# Designing a Minibinder Against Thioredoxin

Target: thioredoxin, from Bacillota, sequence MKGVTTKTFDKEITSYRASVVRFWAPWCMPCKQLAGVISRVLPDLESRYRGQINFLQVNVDEEGELAQKFGIMTLPTVIGFSGANPIERFTGRTEDEFVKWVHRVAQRAGIAD

Binder: a 63-residue minibinder, starting sequence SLLKEYEPQMVKMQEWFKRQKRIMMKKNGNDPAVKAELDGLWDQMVADQEAIRAEIAEAERAA

Predicted starting complex, target first:
């Protein structure tokens, strides 16, 4: 996933029809577990949605303003965006759940099969 | 141990949550409905942390 900052976030989020943004911190053990889950399926998802979905991550220790903007209370938090509009948060734990959720975000963002 | 590694992270998450709650309450004028929602999220977070702690402790006893 591509790292973004408060400075680069708006450009990155508006560059694609949809985006998946993971909020994390280095001290967060569940964040590391979810990163592992995502990393195993991310190459296939990036290939399938090339040019349509941007996969981004935000370190909340460095980007507190972004965490406040989206009301991030717990970590990890993963938010699906349609353009700049947050539409859905991921609440699962597994590879299959994440893949299905990304497909739903794509559908809600108007990305054709 | 995994438990000794996990417990400081539980504390760090709780402190982070408290900071975010303080910010959110200020921005929302100490609205009681917002407070109730954030208190509910806190309770769920603590319950999840205790469940993970219990799982780690059980795994370490079984090992």
């Amino acid at each position: 996933m591509k790292g973004v900052t408060t400075k680069t976030f708006d450009k990155e989020i508006t560059s694609y029809r949809a985006s998946v943004v993971r909020f994390w911190a280095p001290w967060c053990m569940p964040c590391k577990q979810l990163a592992g889950v995502i990393s195993r399926v991310l190459p296939d998802l990036e290939s399938r949605y090339r040019g349509q979905i941007n996969f981004l991550q935000v370190n909340v220790d460095e980007e507190g303003e972004l965490a406040q903007k989206f009301g991030i209370m717990t970590l990890p938090t993963v938010i699906g965006f349609s353009g700049a509009n947050p539409i859905e948060r991921f609440t699962g734990r597994t590879e299959d759940e994440f893949v299905k959720w990304v497909h739903r975000v794509a559908q809600r963002a108007g990305i054709a099969d | 141990s995994l438990l000794k590694e996990y417990e400081p992270q539980m504390v760090k998450m709780q402190e982070w949550f408290k900071r975010q709650k303080r910010i959110m309450m200020k921005k929302n004028g100490n609205d009681p409905a917002v407070k109730a929602e954030l208190d509910g999220l806190w309770d769920q977070m603590v319950a999840d942390q205790e469940a993970i702690r219990a799982e780690i402790a059980e795994a370490e006893r079984a090992a």

Every structure and every change in binding described here was computed, not measured in a laboratory.

## Met45Asn

The starting design served as the first current lead. Candidate one carried the substitution Met45Asn, in the binder's second helix. Met45 rested its side chain against the target's Thr74.

For Met45Asn, the predicted effect on binding was listed as unfavorable, so the starting design stayed the current lead. The model settled on no trustworthy placement for Asn45, so its new contacts cannot be described. A likely reason is that asparagine is shorter and more polar than methionine, and so less suited to a packing role.

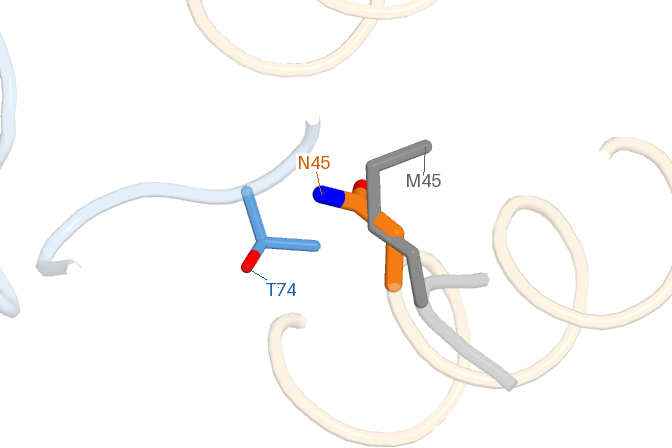
Met45Asn, with the old side chain in gray, the new one in orange and the target's Thr74 in blue. Only one of the repeated predictions is pictured each time, with dashes for its possible hydrogen bonds; a bond that most other predictions lack is treated as absent in the text.

## Gln20Ile

The next candidate carried Gln20Ile, in the binder's first helix. In the current lead, Gln20 packed against the target's Met73.

In simulations of the complex, the Gln20Ile variant was predicted to bind less favorably than the current lead, which was kept. Ile20 had no reliably modelled position. Isoleucine is greasy enough to sit beside a methionine, so the loss may reflect the missing polar group of glutamine.

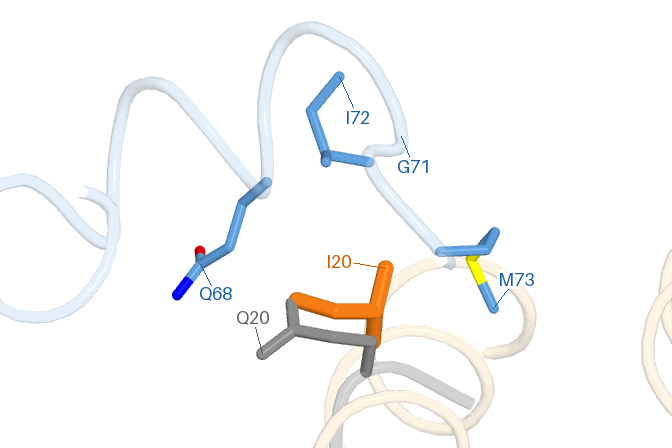
Gln20Ile, drawn with the target's Gln68, Gly71, Ile72 and Met73.

## Lys21Tyr

This candidate carried Lys21Tyr, one position further along helix 1. Lys21 made only a marginal contact with the target's Met73.

Predicted binding after Lys21Tyr was on par with that of the current lead, which was left unchanged. Tyr21 made the same marginal contact with Met73. The aromatic ring apparently found little to pack against, which would fit the flat result.

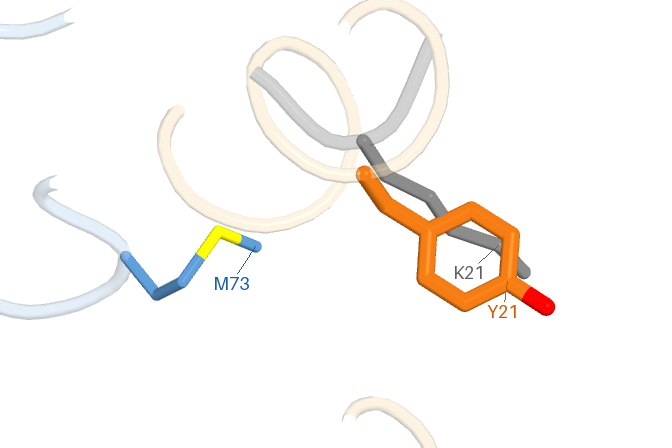
Lys21Tyr, drawn with the target's Met73.

## Met24Gln

The substitution here was Met24Gln, further along helix 1. Met24 grazed the target's Met73 and did little else.

The predicted effect of Met24Gln on binding was listed as favorable, and this candidate became the current lead. The side chain of Gln24 hydrogen-bonded to the backbone of the target's Gln68. Elsewhere, the binder's Lys27 gained a side-chain hydrogen bond to that same residue's backbone, and its Leu41 now packed on Met73. The likely reason is that a polar side chain could use a backbone that methionine could not.

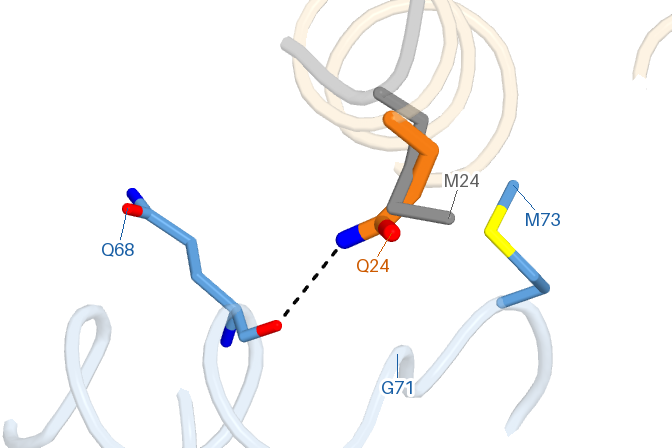
Met24Gln, drawn with the target's Gln68, Gly71 and Met73.

## Trp16Phe

Working from the Met24Gln lead, this candidate carried Trp16Phe, in the middle of helix 1. In that lead, Trp16 packed on the target's Trp27, Val60 and Ala67.

In simulations of the complex, the Trp16Phe variant was predicted to bind more favorably than the current lead, and it took over that role. Phe16 kept Trp27 and Val60, and added Ile72, Met73, Thr74 and Leu75. The binder's Gln20 gained a side-chain hydrogen bond to the backbone of Ile72, while Leu41 lost its contact with Met73. Perhaps the smaller aromatic ring fits this greasy surface better than the bulkier indole.

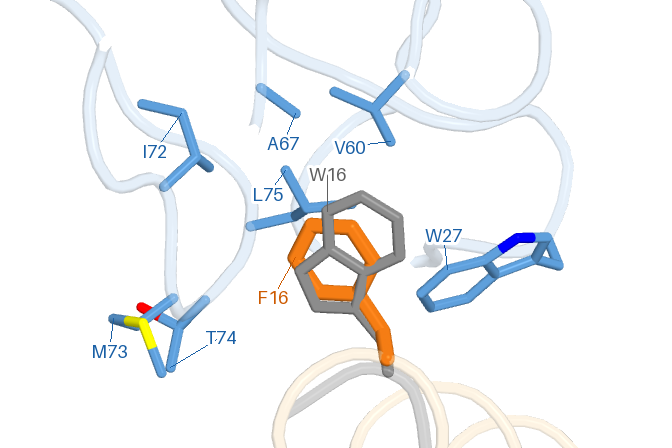
Trp16Phe, drawn with the target's Trp27, Val60, Ala67, Ile72, Met73, Thr74 and Leu75.

## Lys35Glu

This candidate carried Lys35Glu, in helix 2. Lys35 had no lasting contact with the target.

Binding after Lys35Glu was predicted to be equal to that of the current lead, which stayed in place. Glu35 made no lasting contact either. Reversing a charge that lies away from the interface would be expected to matter little.

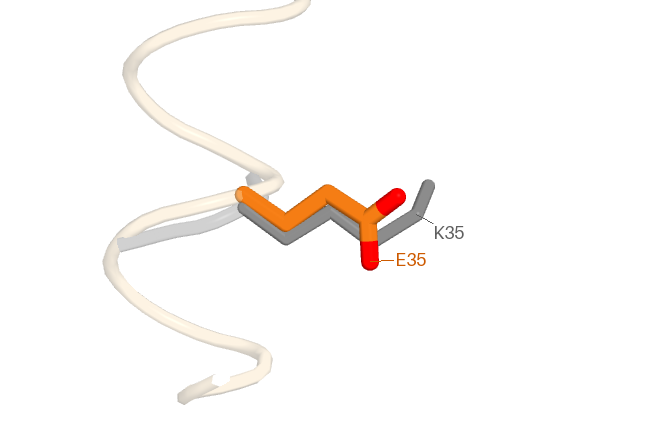
Lys35Glu, with no target residue close enough to be drawn.

## Gln20Ile on the Phe16 lead

Gln20Ile was now tested in the newer background. Here Gln20 did more than before: its side chain hydrogen-bonded to the backbone of the target's Ala67 and Ile72, and it still packed on Met73.

This time the predicted effect of Gln20Ile on binding was listed as strongly unfavorable, and the current lead was retained. Ile20 again lacked a dependable pose. Isoleucine's side chain cannot form hydrogen bonds, so the loss of both probably explains much of the drop.

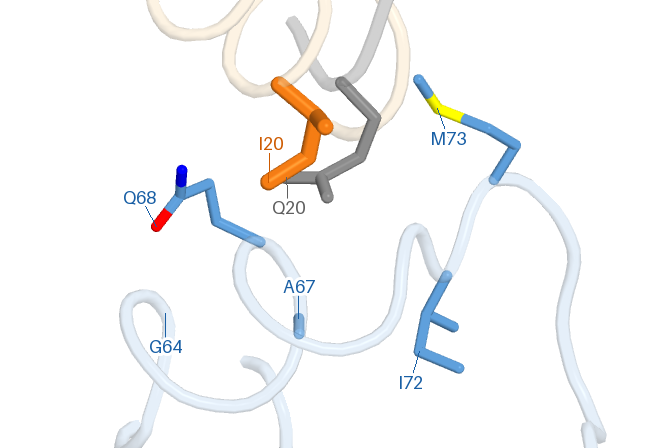
Gln20Ile in the newer lead, drawn with the target's Gly64, Ala67, Gln68, Ile72 and Met73.

## Ile23Val

The substitution was Ile23Val, in helix 1. Ile23 packed on the target's Gln68.

In simulations of the complex, the Ile23Val variant was predicted to bind about as favorably as the current lead, so no change was carried forward. Val23 still packed on Gln68, and the binder's Gln20 picked up a packing contact with Ile72. The two side chains are both branched and greasy, differing by one carbon, so a similar result is reasonable.

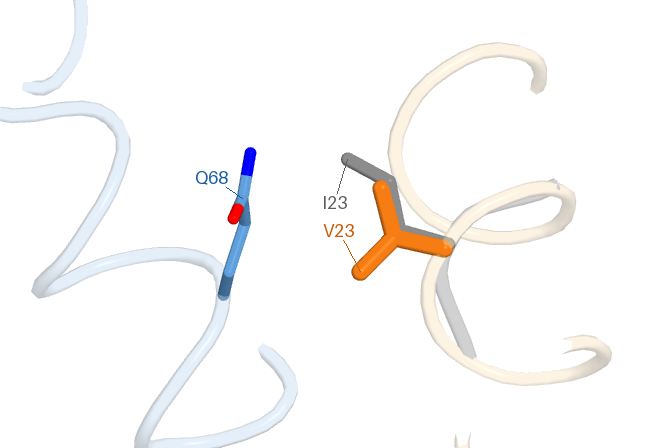
Ile23Val, drawn with the target's Gln68.

## Phe16Lys

This candidate returned to position 16 with Phe16Lys. Phe16 packed on six target residues: Trp27, Val60, Ile72, Met73, Thr74 and Leu75.

Binding after Phe16Lys was predicted to be far worse than that of the current lead, which was kept. No confident position emerged for Lys16. The probable cause is the placing of a positive charge where the surroundings are mostly greasy and an aromatic ring had been packed.

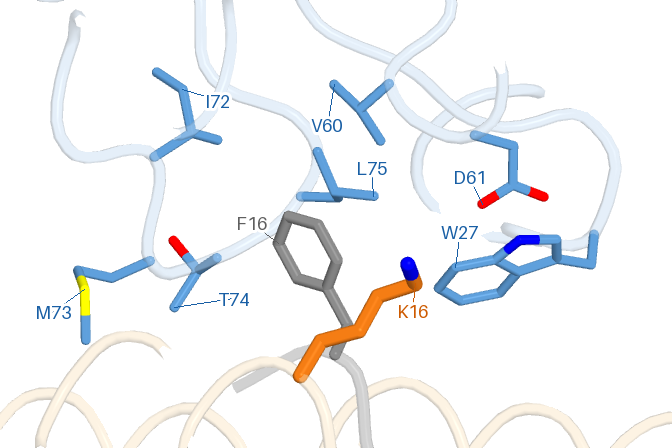
Phe16Lys, drawn with the target's Trp27, Val60, Asp61, Ile72, Met73, Thr74 and Leu75.

## Lys12Arg

Here the substitution was Lys12Arg, one helical turn before position 16. Lys12 packed on the target's Trp27.

For Lys12Arg, the predicted effect on binding was listed as null, and the current lead was unchanged. Arg12 kept its place on Trp27 and added a salt bridge with the target's Asp61. That extra contact brought no predicted gain; perhaps the cost of stripping water from both charges offset it.

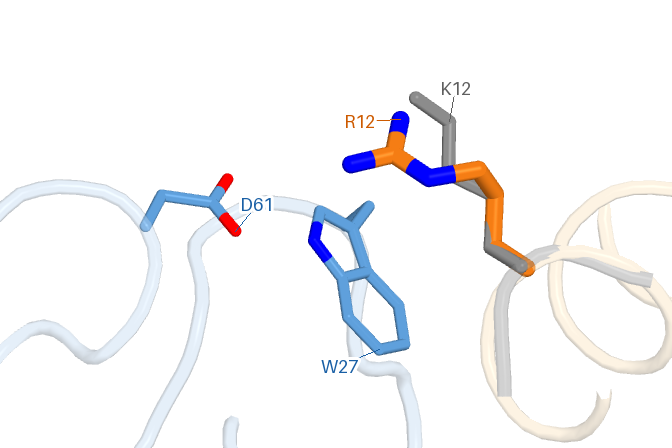
Lys12Arg, drawn with the target's Trp27 and Asp61.

## Gln20Val

The next candidate carried Gln20Val. As before, Gln20 hydrogen-bonded through its side chain to the backbone of Ala67 and Ile72, and packed on Met73.

In simulations of the complex, the Gln20Val variant was predicted to bind far less favorably than the current lead, which remained. Val20 could not be placed with confidence. Like isoleucine, valine has no side-chain group for hydrogen bonding, which is the simplest shared explanation.

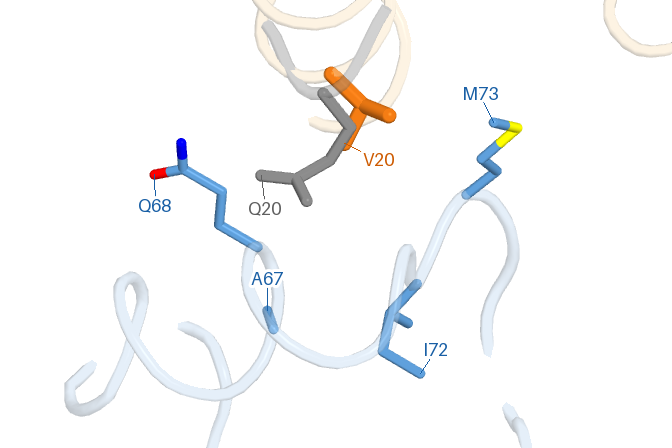
Gln20Val, drawn with the target's Ala67, Gln68, Ile72 and Met73.

## Phe17Tyr

This candidate carried Phe17Tyr, which adds one hydroxyl group to the ring. Phe17, in helix 1, packed on the target's Met73 and Thr74.

Binding after Phe17Tyr was predicted to be much worse than that of the current lead, which was not replaced. Yet Tyr17 still packed on Met73 and Thr74, and the binder's Gln24 even gained contact with Gly71. The contacts do not explain the size of the loss; a poorly accommodated hydroxyl is one possibility.

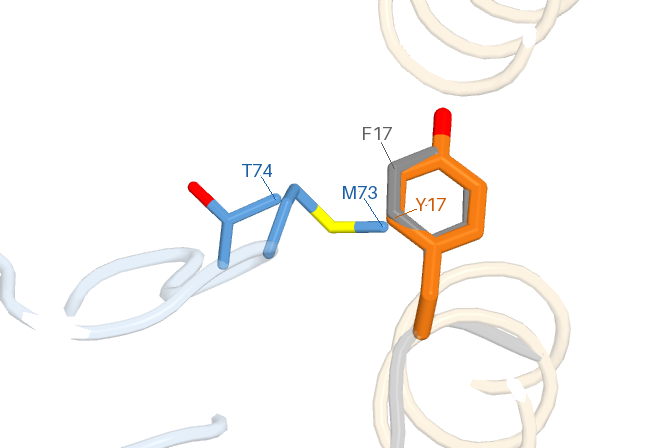
Phe17Tyr, drawn with the target's Met73 and Thr74.

## Leu2Gln

The substitution was Leu2Gln, near the start of helix 1. Leu2 had no lasting contact with the target.

The predicted effect of Leu2Gln on binding was listed as null, and the current lead stood. Gln2 made no lasting contact either, so its change in polarity probably went unnoticed by the target.

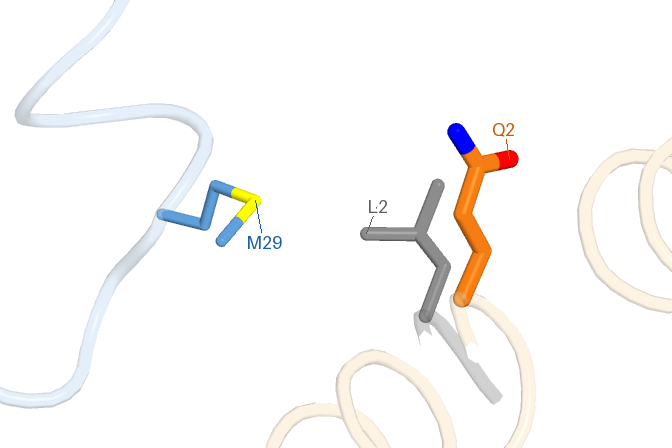
Leu2Gln, drawn with the target's Met29.

## Phe17Ile

Position 17 was revisited with Phe17Ile, replacing the ring with a branched aliphatic chain. Phe17 packed on Met73 and Thr74.

In simulations of the complex, the Phe17Ile variant was predicted to bind less favorably than the current lead, which was kept. Ile17 held Met73 but lost Thr74. Around it, the binder's Phe16 and Gln20 gained Ala67 and Lys21 gained Met73, while Gln9 lost Met29, Met13 lost Thr74 and Phe16 lost Met73. The loss of the flat ring probably disturbed the neighboring packing.

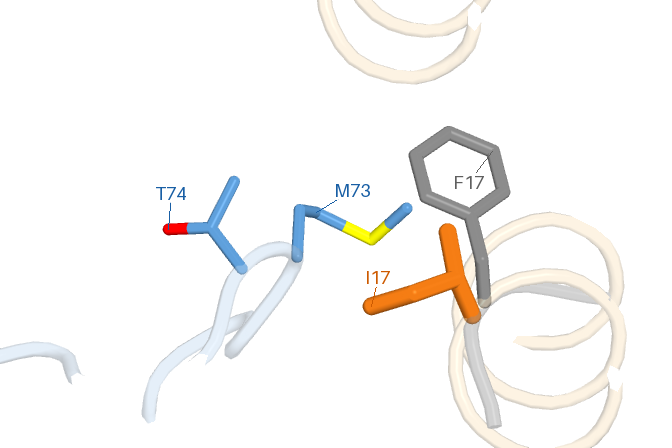
Phe17Ile, drawn with the target's Met73 and Thr74.

## Phe17Leu

This candidate carried Phe17Leu, another aliphatic replacement for the same ring on Met73 and Thr74.

Binding after Phe17Leu was predicted to be far worse than that of the current lead, which held its place. Leu17 packed only on Met73. The binder's Phe16 gained Ala67 but lost Met73 and Thr74, Met13 lost Thr74, and Leu41 gained Met73. As with isoleucine, a missing aromatic ring is the likely reason.

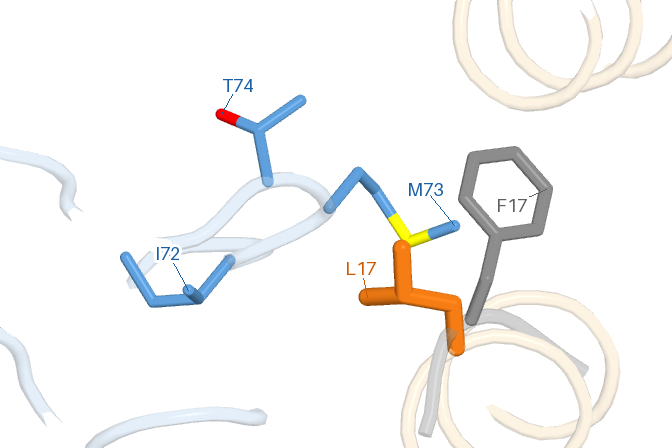
Phe17Leu, drawn with the target's Ile72, Met73 and Thr74.

## Gln24Tyr

The substitution was Gln24Tyr. Gln24 held a side-chain hydrogen bond to the backbone of the target's Gln68.

For Gln24Tyr, the predicted effect on binding was listed as unfavorable, so Gln24 was kept in the current lead. Tyr24 packed on Gly71 instead, and the hydrogen bond to Gln68 was gone. Packing on a small glycine probably did not make up for it.

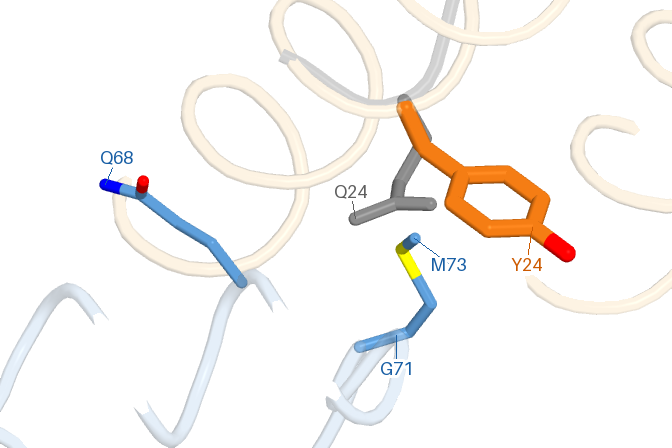
Gln24Tyr, drawn with the target's Gln68, Gly71 and Met73.

## Lys21Val

This candidate carried Lys21Val. Lys21 still had only a marginal contact with Met73.

In simulations of the complex, the Lys21Val variant was predicted to bind less favorably than the current lead, which was retained. Val21 actually packed on Met73 more firmly than lysine had. The contacts therefore do not account for the loss.

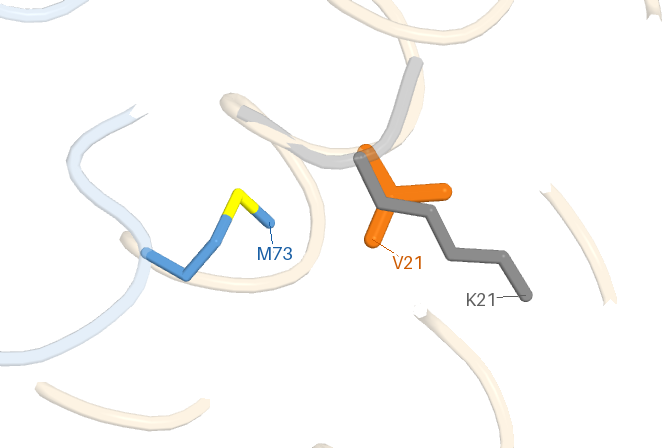
Lys21Val, drawn with the target's Met73.

## Pro8Ala

The substitution was Pro8Ala, early in helix 1. Pro8 had no lasting contact with the target.

Binding after Pro8Ala was predicted to be better than that of the current lead, and this candidate became the new one. Ala8 made no lasting contact either, so the interface offers no direct explanation. Alanine generally suits a helix better than proline, so a steadier binder helix is a possible cause.

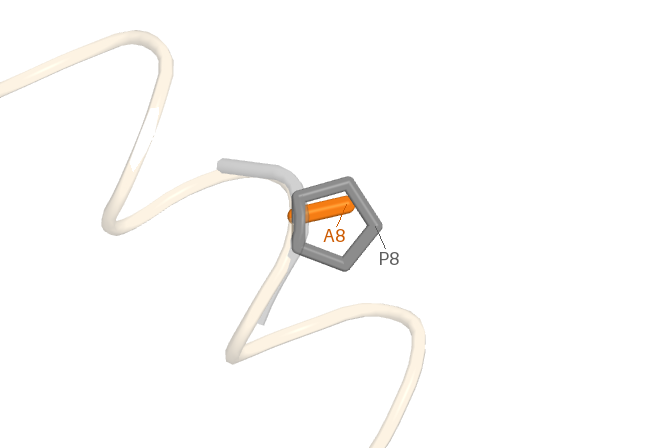
Pro8Ala, with no target residue close enough to be drawn.

## Lys35Glu on the Ala8 lead

Lys35Glu was tested again, now alongside Ala8. Lys35 still lacked any lasting contact with the target.

The predicted effect of Lys35Glu on binding was again listed as null, and the current lead was unchanged. Glu35 also stayed clear of the target, consistent with a position outside the interface.

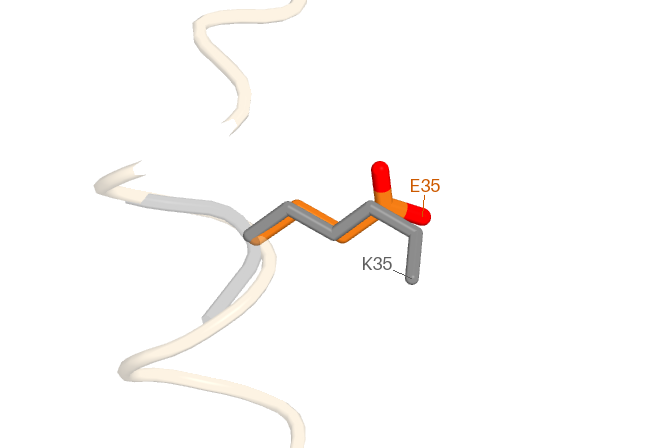
Lys35Glu in the Ala8 lead, with no target residue close enough to be drawn.

## The final design

The best candidate overall combined Met24Gln, Trp16Phe and Pro8Ala, and was predicted to bind far better than the starting design. Its sequence is SLLKEYEAQMVKMQEFFKRQKRIQMKKNGNDPAVKAELDGLWDQMVADQEAIRAEIAEAERAA

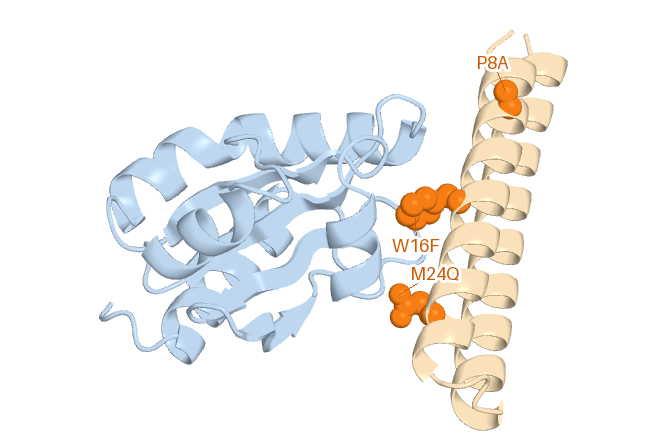
The whole final complex, with the target in pale blue, the binder in pale orange and the side chains that differ from the start as orange spheres.

## What this target wants from a binder

The predictions favor a first helix that carries most of the interface, with greasy and polar side chains each in their own places.

Position 16 favors phenylalanine, set among Trp27, Val60 and the stretch from Ile72 to Leu75. Tryptophan was predicted to be weaker there, and lysine far weaker. Position 17 also favors phenylalanine: isoleucine, leucine and even tyrosine were all predicted to cost binding, though the tyrosine result remains unexplained.

Positions 20 and 24 favor glutamine, whose side chain can hydrogen-bond to the target's exposed backbone, at Ala67 and Ile72 from position 20 and at Gln68 from position 24. Greasy replacements at 20, and methionine or tyrosine at 24, were predicted to do worse.

Position 45, in helix 2, favors methionine over asparagine against Thr74. Position 23 accepts isoleucine or valine, and position 12 accepts lysine or arginine. Position 21 tolerates tyrosine but not valine, for reasons the contacts do not show.

Away from the interface, positions 2 and 35 appear indifferent to the changes tried, yet Pro8Ala shows that a residue without target contacts can still matter. What the predictions advise against is a charge at position 16, a greasy side chain at 20, and the assumption that an added contact, such as Arg12's salt bridge, must improve binding.